User: What surface does this 84-residue minibinder cover on its target, the PTS mannose/fructose/sorbose transporter subunit IIB from Bacillota?

Target: MIKMFRIDERLIHGQIAIKWSRHTGVDHIVVGNDAAANSPIIQKSLKMAAPAGIKTAIRGVDDAIALLNDPRCESMKILMLVNSPEDAERVVAAVSGIPYINIGNYGRIAPEKPGMPRKRYGNNIYCDEVEVESFKHLIATGLKCIYQTTPEEPAEDITNLFK

Starting binder: QKITFDELYDKVLRLFVAAEKNPENFKEYFKEVQKLFKEFFGNFPIDPKDYEEYKEDLKELFKLRDYLFAKYYFGEEKAEKVLQ

Folding the sequences together gives this model.
């Protein structure tokens, strides 16, 4: 069972992962990220950041989807993490039972691509136009899209953020 | 201008990935990592307030740095002990 699906630019980091794991009561973290799946050093970074006592799987996005659709995961309490709205679209399109989409701080330090300016939306979401379209597609799925950095911070519905 | 800690973290991690993928260029990447740390920290001690805010991420970066150093010079078995 997916307890939470979160877009976090840094995937697993600092006290954020501990706070959300404690809040949701998960026993598993699944990271869907193609770059991480192909980098032992990124995998070591994420495993070091993962909360103690929580089993962490780091997979490419398609392999994470396959894992989430495995019937053996029905008894697991899962925090699903991706680092982009584009990868979130891939997950949402292929996985059922997602309760809503949680979004952390996003895009502030991402490098600007030539001809692709980055704009600030709301508190701490920065996007180029491609990322904006990906977020719009997520909103169009009908799943609630909630910006919330930590469980203690106010939850903000982003339905109208990109209009 | 002085880079933010988040910019430092991102740049250093990218250099670690590059060093992992291109070990023939390890020394060049590692020199750039050391340069970035030197630029960020300057010649003075870190403000205790700033350190407290970023200390877990710094600890991670230093462990990864030491892991890559040990792997390059002493091999995988020694490097894995750095992470323990």
């Amino acid at each position: 069972m997916i307890k939470m699906f979160r877009i976090d630019e840094r995937l697993i980091h600092g006290q954020i992962a501990i706070k959300w794991s404690r809040h949701t009561g998960v026993d598993h973290i699944v990271v869907g990220n193609d770059a991480a799946a192909n980098s032992p050093i990124i995998q070591k970074s994420l495993k070091m950041a993962a909360p103690a006592g929580i089993k962490t799987a780091i997979r490419g996005v398609d392999d994470a989807i396959a894992l989430l659709n495995d019937p053996r995961c029905e008894s697991m309490k899962i925090l699903m993490l991706v680092n982009s709205p584009e990868d979130a679209e891939r997950v949402v399109a292929a996985v059922s039972g997602i309760p809503y989409i949680n979004i952390g701080n996003y895009g502030r330090i991402a490098p600007e691509k030539p001809g692709m300016p980055r704009k600030r939306y709301g508190n701490n979401i920065y996007c180029d136009e491609v990322e904006v379209e990906s977020f719009k597609h997520l909103i169009a799925t009908g799943l609630k899209c909630i910006y919330q950095t930590t469980p203690e911070e106010p939850a903000e519905d982003i339905t109208n953020l990109f209009k | 201008q002085k880079i933010t800690f988040d910019e430092l973290y991102d740049k250093v991690l990218r250099l670690f990935v590059a060093a992992e993928k291109n070990p023939e260029n390890f020394k060049e990447y590692f020199k750039e990592v050391q340069k970035l740390f030197k630029e960020f920290f300057g010649n003075f001690p870190i403000d205790p307030k700033d350190y407290e805010e970023y200390k877990e991420d710094l600890k991670e970066l230093f462990k990864l740095r030491d892991y890559l150093f040990a792997k390059y010079y002493f091999g995988e078995e020694k490097a894995e002990k750095v992470l323990q």

Reply: It covers a helical stretch bearing the target's Ile41, Lys44, Ser45 and Met48, along with loop residues Arg10, Ser39 and Ile109. All structures and binding outcomes here come from computation rather than measurement.

User: How would you characterise the impact of the binder substitution Tyr54→Asn on the bound state?

Reply: The predicted bound state is essentially as stable as before. Neither residue at this helix 3 position keeps steady contact with the target. The binder's Asp57 gains a hydrogen bond to the backbone of target Gly14, without evident benefit. The starting design remains the current lead.

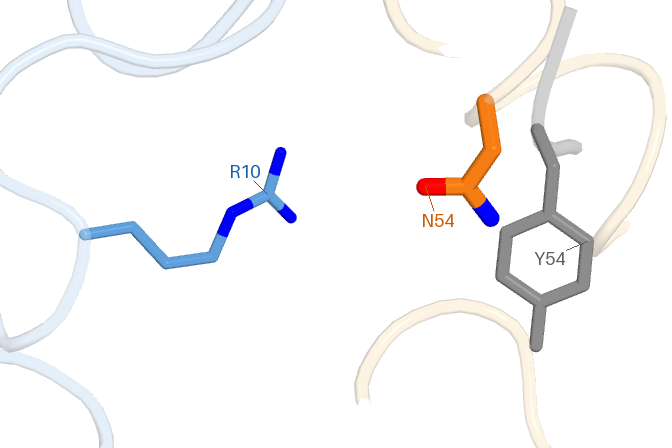
Tyr54→Asn and target Arg10, with the old side chain gray, the new one orange and the target residue blue. The close-ups each come from a single predicted structure, whose polar contacts are dashed; the description keeps to bonds found in a majority of the models.

User: Where does the variant with Glu7→Arg and Glu76→Trp land relative to the current lead?

Reply: On par in the predictions, so neither is kept. On helix 1, Glu7 grazes target Ile109, whereas arginine rests against it and hydrogen-bonds to the backbone of neighbouring Ala110. Binder Asp6 also meets target Arg10, while position 76 on helix 4 has no lasting contact either way. Extra contacts need not improve a design.

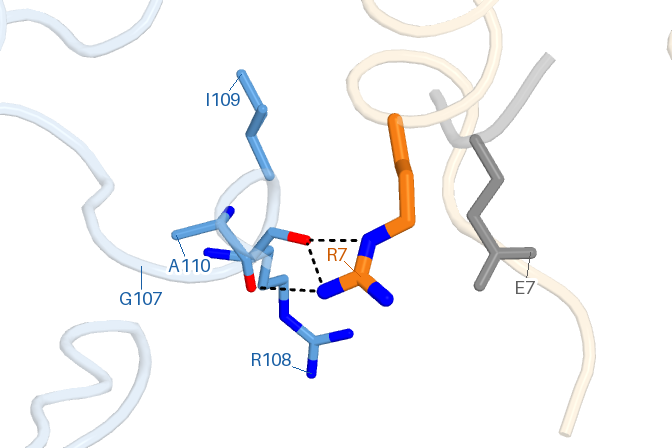
Glu7→Arg with target Gly107, Arg108, Ile109 and Ala110.

User: Would Leu64→Lys disrupt binding?

Reply: Yes, predicted binding is severely disrupted. Leu64 on helix 3 nestles against target Ile41, Ser45 and Met48, and the lysine variant cannot be placed reliably. Burying a charge in this largely hydrophobic patch is probably too costly.

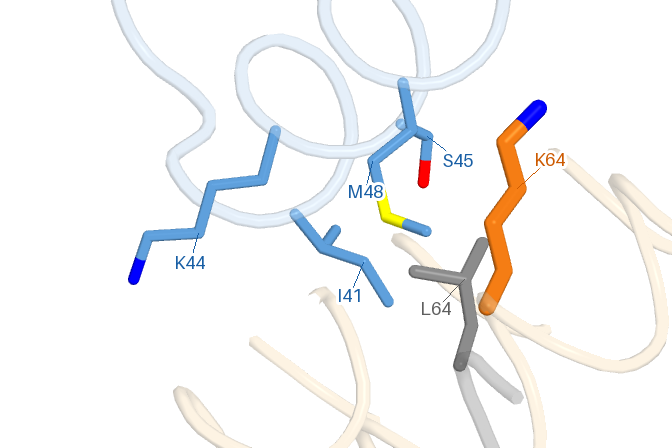
Leu64→Lys with target Ile41, Lys44, Ser45 and Met48.

User: Characterise the effect of Tyr9→Asp with Tyr67→Phe.

Reply: Very unfavourable: modelled binding suffers greatly. Tyr9 on helix 1 lies against target Arg10, and Tyr67 on helix 3 against target Ile41 and Lys44. The variant removes the first ring and the second's hydroxyl, and has no dependable pose. Either change, or both, could be responsible.

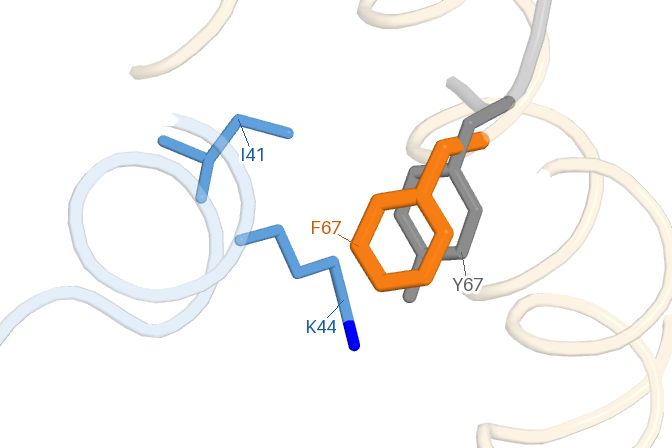
Tyr67→Phe with target Ile41 and Lys44, the variant overlaid on the earlier design's pose.

User: Does Glu20→Trp push affinity up or down?

Reply: Down, by prediction. Glu20 on helix 1 hydrogen-bonds to the target's Ser39 and Ile41 backbone while touching Pro40 and Ile41. With tryptophan, the binder's placement is uncertain. A carboxylate suits the exposed backbone amides at the start of a helix, and a bulky indole probably cannot replace it.

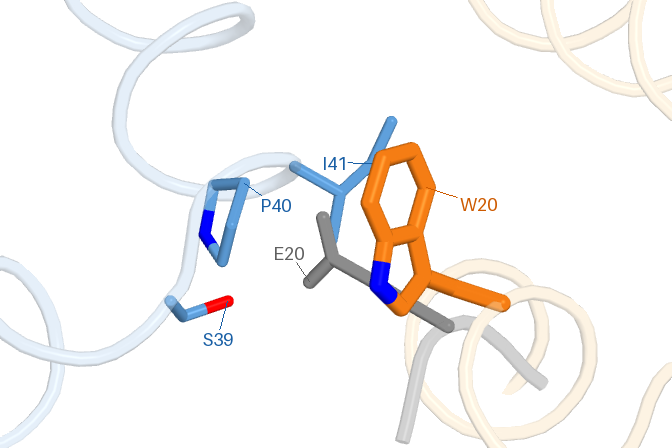
Glu20→Trp with target Ser39, Pro40 and Ile41.

User: Will Leu68→Phe let the binder engage the target more strongly?

Reply: No, it is expected to engage less strongly. Leu68 on helix 3 leans on target Ile41, and no trustworthy arrangement emerges with phenylalanine. Both are hydrophobic, so the larger, flat ring may simply fit poorly.

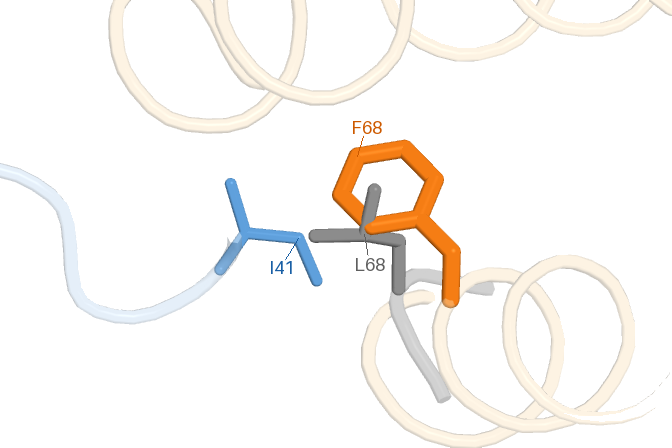
Leu68→Phe with target Ile41.

User: What does Glu20→Leu do to the bound state?

Reply: The modelled bound state is greatly destabilised, and its geometry is unclear. Leucine's side chain cannot make glutamate's hydrogen bonds to target Ser39 and the Ile41 backbone, which suggests that hydrophobic contact alone is insufficient here.

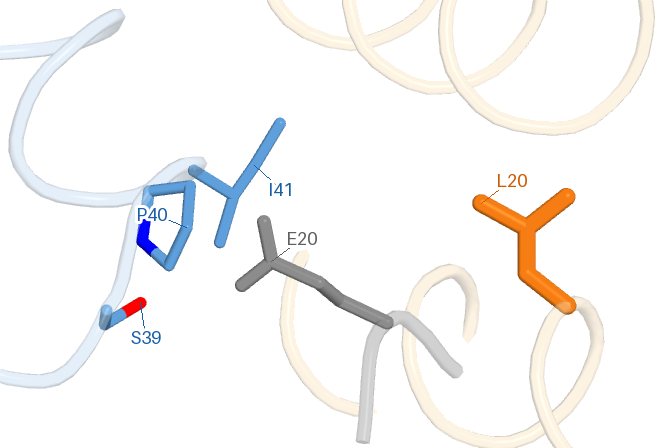
Glu20→Leu with target Ser39, Pro40 and Ile41, the variant overlaid on the earlier design's pose.

User: Where does Arg14→Tyr with Glu20→Gln land against the current lead?

Reply: Far below it in predicted binding, with no reliable placement. Arg14 on helix 1 only brushes target Pro111. Glutamine keeps roughly the shape of Glu20 but lacks its charge, which may weaken the hydrogen bonds to target Ser39 and Ile41. The tyrosine could also contribute.

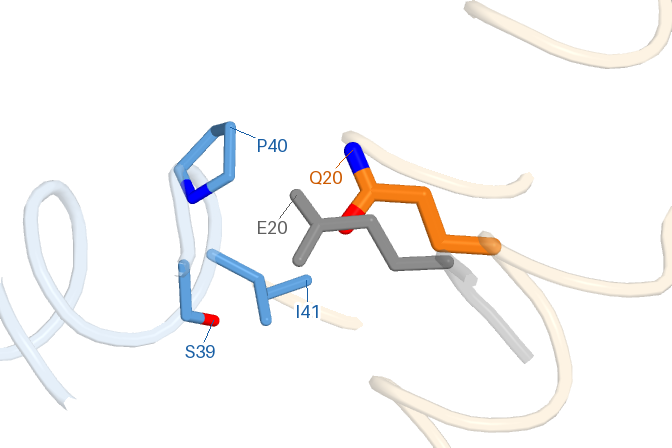
Glu20→Gln with target Ser39, Pro40 and Ile41.

User: Would Lys63→Tyr disrupt binding?

Reply: Yes, computed binding is disrupted. Lys63 on helix 3 lies along target Met48, and the tyrosine variant's contacts cannot be assigned with confidence. A flexible chain may accommodate methionine better than a rigid ring does.

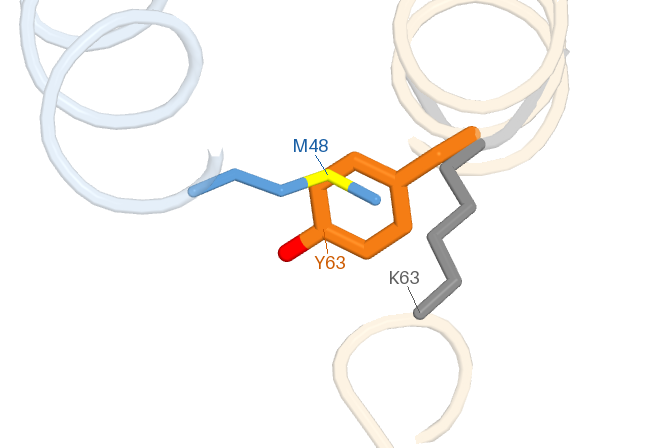
Lys63→Tyr with target Met48.

User: Characterise the effect of Tyr9→His with Lys59→Phe.

Reply: Favourable: predicted binding improves, and this variant becomes the current lead. His9 only skims target Arg10, where tyrosine makes fuller contact. Position 59 on helix 3 has no persistent target contact before or after, and binder Glu60 loses its hydrogen bond and packing with target Ser45. These contacts do not explain the gain, and neither substitution can be credited alone.

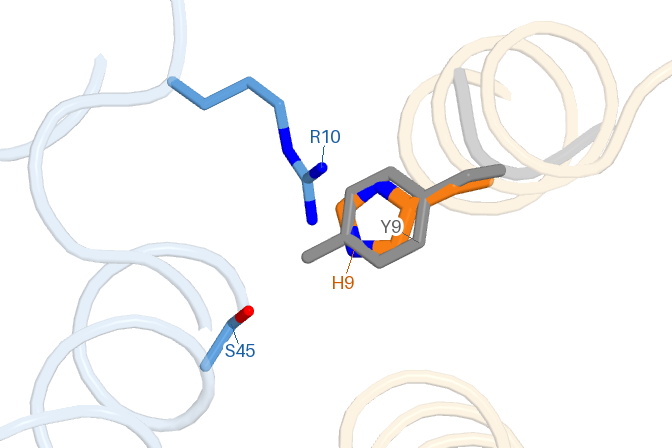
Tyr9→His with target Arg10 and Ser45.

User: Do Glu60→Lys and Glu80→Lys together move affinity up or down?

Reply: Predicted affinity goes down. On helix 3, Lys60 keeps glutamate's contact with target Met48, adds a hydrogen bond to its backbone and reaches Ala49. On helix 4, however, Glu80's salt bridge to target Lys44 disappears, and Lys80 finds no steady partner. That loss may outweigh the added contacts.

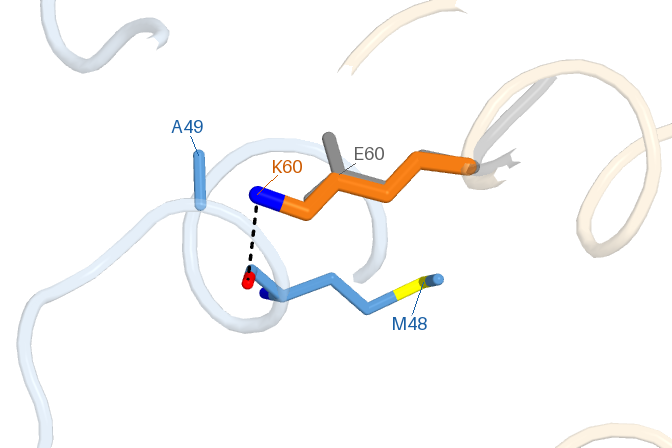
Glu60→Lys with target Met48 and Ala49.

User: Will Glu60→Asn let the binder engage more strongly?

Reply: Yes, much more strongly in the model, so it joins His9 and Phe59 in the current lead. Asn60 still touches target Met48 and also hydrogen-bonds to its backbone. An amide can donate to a backbone carbonyl, which a carboxylate cannot, and that plausibly explains the gain. Binder Asp6 also shifts its packing from target Ile109 to Arg10.

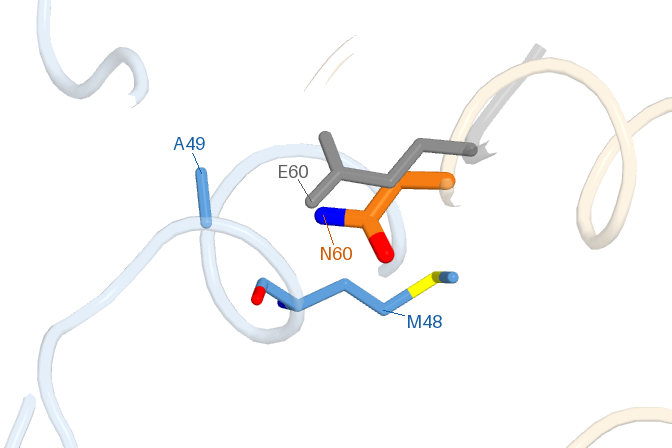
Glu60→Asn with target Met48 and Ala49.

User: How do Glu52→Asp and Glu80→His affect the bound state?

Reply: It is predicted to be destabilised. Position 52 on helix 3 loses a glancing contact with target Gln15, and His80 does not maintain the salt bridge to target Lys44. Both variants that replace Glu80 fare worse, which points to that bridge, although neither isolates it.

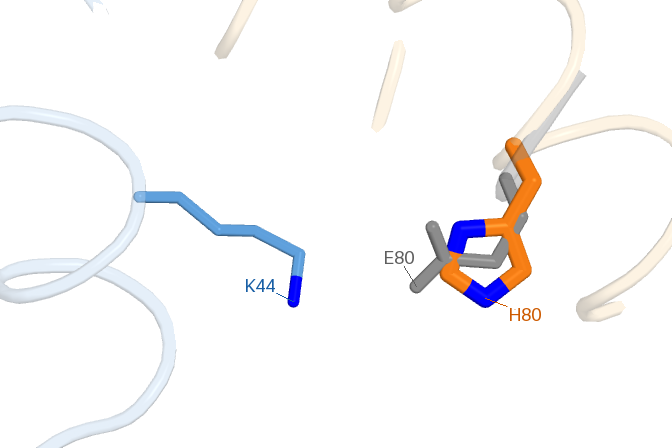
Glu80→His with target Lys44.

User: Where does Asp57→Glu land relative to the current lead?

Reply: About level in computed binding, so Asp57 stays on helix 3. Glutamate preserves the salt bridge to target Arg10 but gives up the contact with His13 and the hydrogen bond to the Gly14 backbone. Binder Asp6 also stops packing against Arg10. The charge pairing may be what matters most here.

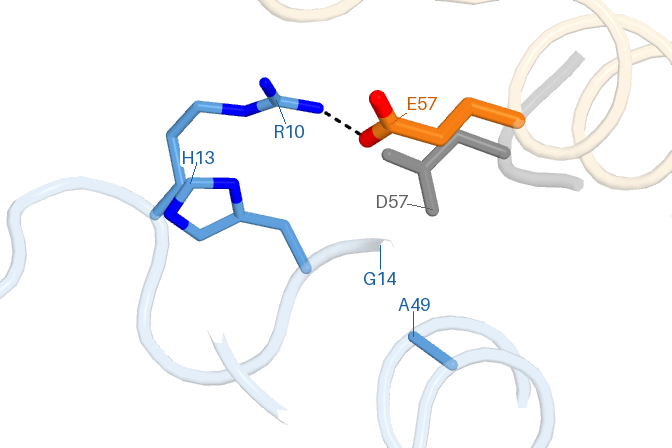
Asp57→Glu with target Arg10, His13, Gly14 and Ala49.

User: Would Glu7→Gln with Glu53→Met disrupt binding?

Reply: No, predicted binding looks undisturbed, and the current lead stands. Gln7 grazes target Ile109 just as glutamate does. On helix 3, Met53 settles against target Gln15, which Glu53 hardly reaches, but the pair brings no clear advantage.

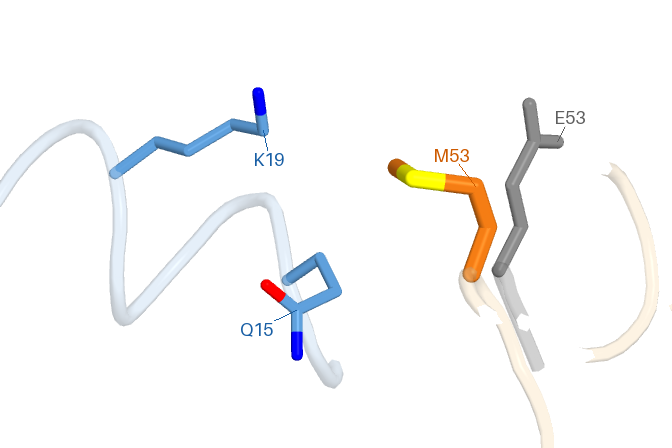
Glu53→Met with target Gln15 and Lys19.

User: Characterise the effect of Glu20→Val.

Reply: Strongly unfavourable: expected binding falls sharply. Valine holds none of glutamate's contacts with target Ser39, Pro40 and Ile41. Binder Asp6, Asp10 and Leu64 also lose their packing against target Arg10, Ile109 and Ile41, respectively. Short and nonpolar, valine probably removes an anchor that positions the wider interface.

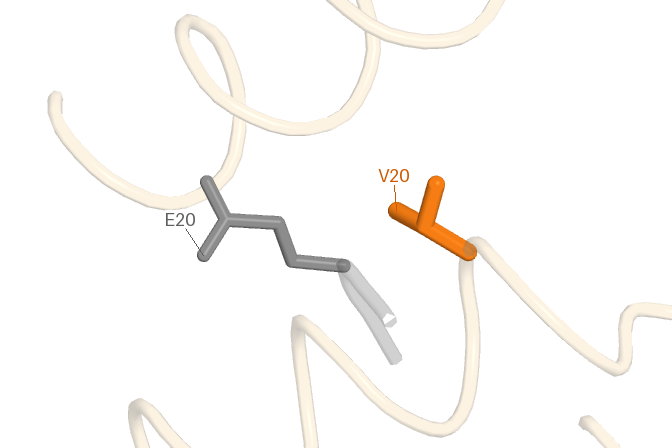
Glu20→Val, with the earlier binder overlaid on the new pose.

User: Does Phe5→His with Leu83→Asp push affinity up or down?

Reply: Far down, by prediction. Position 5 on helix 1 only brushes target Arg10 either way. On helix 4, Asp83 trades leucine's packing against target Lys44 for a salt bridge, while binder Phe16 loses contact with target Ile41. The bridge may not repay the lost packing, or His5 may unsettle the binder itself.

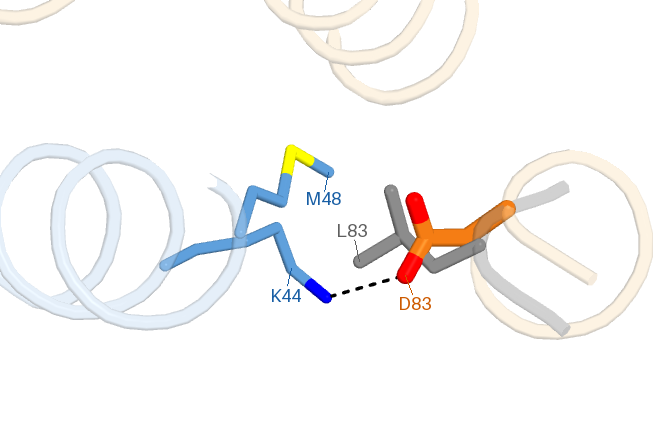
Leu83→Asp with target Lys44 and Met48.

User: Will Lys27→Glu with Phe62→Ile let the binder engage more strongly?

Reply: No, about as strongly in the model, so neither is kept. Position 27 on helix 2 and position 62 on helix 3 make no sustained target contact in either form. Binder Asp6 loses its packing against target Arg10 at little apparent cost.

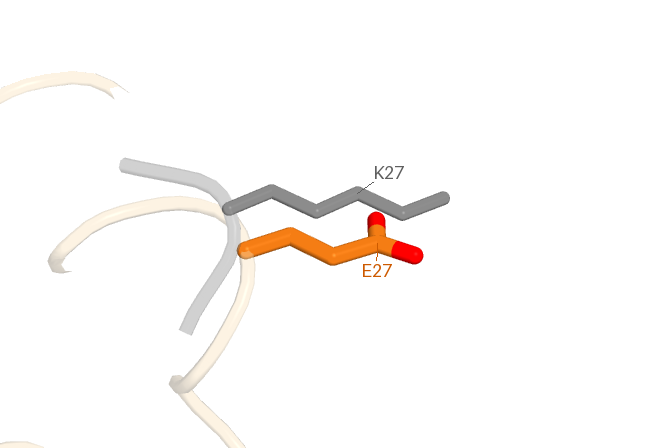
Lys27→Glu, with no target residue near enough to be drawn.

User: Which design comes out best overall?

Reply: The one carrying Tyr9→His, Lys59→Phe and Glu60→Asn. Its predicted binding is far better than the starting design's, and its interface is modelled with confidence.

Final binder: QKITFDELHDKVLRLFVAAEKNPENFKEYFKEVQKLFKEFFGNFPIDPKDYEEYKEDLFNLFKLRDYLFAKYYFGEEKAEKVLQ

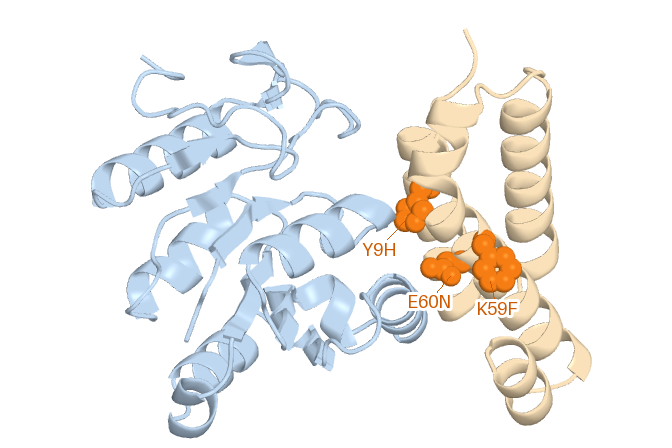
The final complex, with the target pale blue, the binder pale orange and the side chains changed by Tyr9→His, Lys59→Phe and Glu60→Asn as orange spheres.

User: What does this target want from a binder?

Reply: The predictions favour hydrophobic cover over target Ile41 and Ile42, supplied by binder Leu13, Phe16, Val17, Leu64, Tyr67 and Leu68. Beside that patch, they favour side chains that hydrogen-bond to the target's backbone: Glu20 at target Ile41, where it also engages Ser39, and the small, neutral Asn60 at target Met48.

They also appear to favour acids facing the target's positive charges. Binder position 57 accepts aspartate or glutamate opposite Arg10, and Glu80 pairs with Lys44 while Leu83 packs alongside. The binder's flexible Lys63 suits target Met48. His9 and Phe59 help as a pair, for unclear reasons.

The changes to avoid are nonpolar or bulky replacements for Glu20, lysine at position 64, and aromatic rings at 63 or 68. Gln20, Asp83, the loss of Glu80 and the Asp9 and Phe67 combination also look risky, though that evidence comes only from paired substitutions.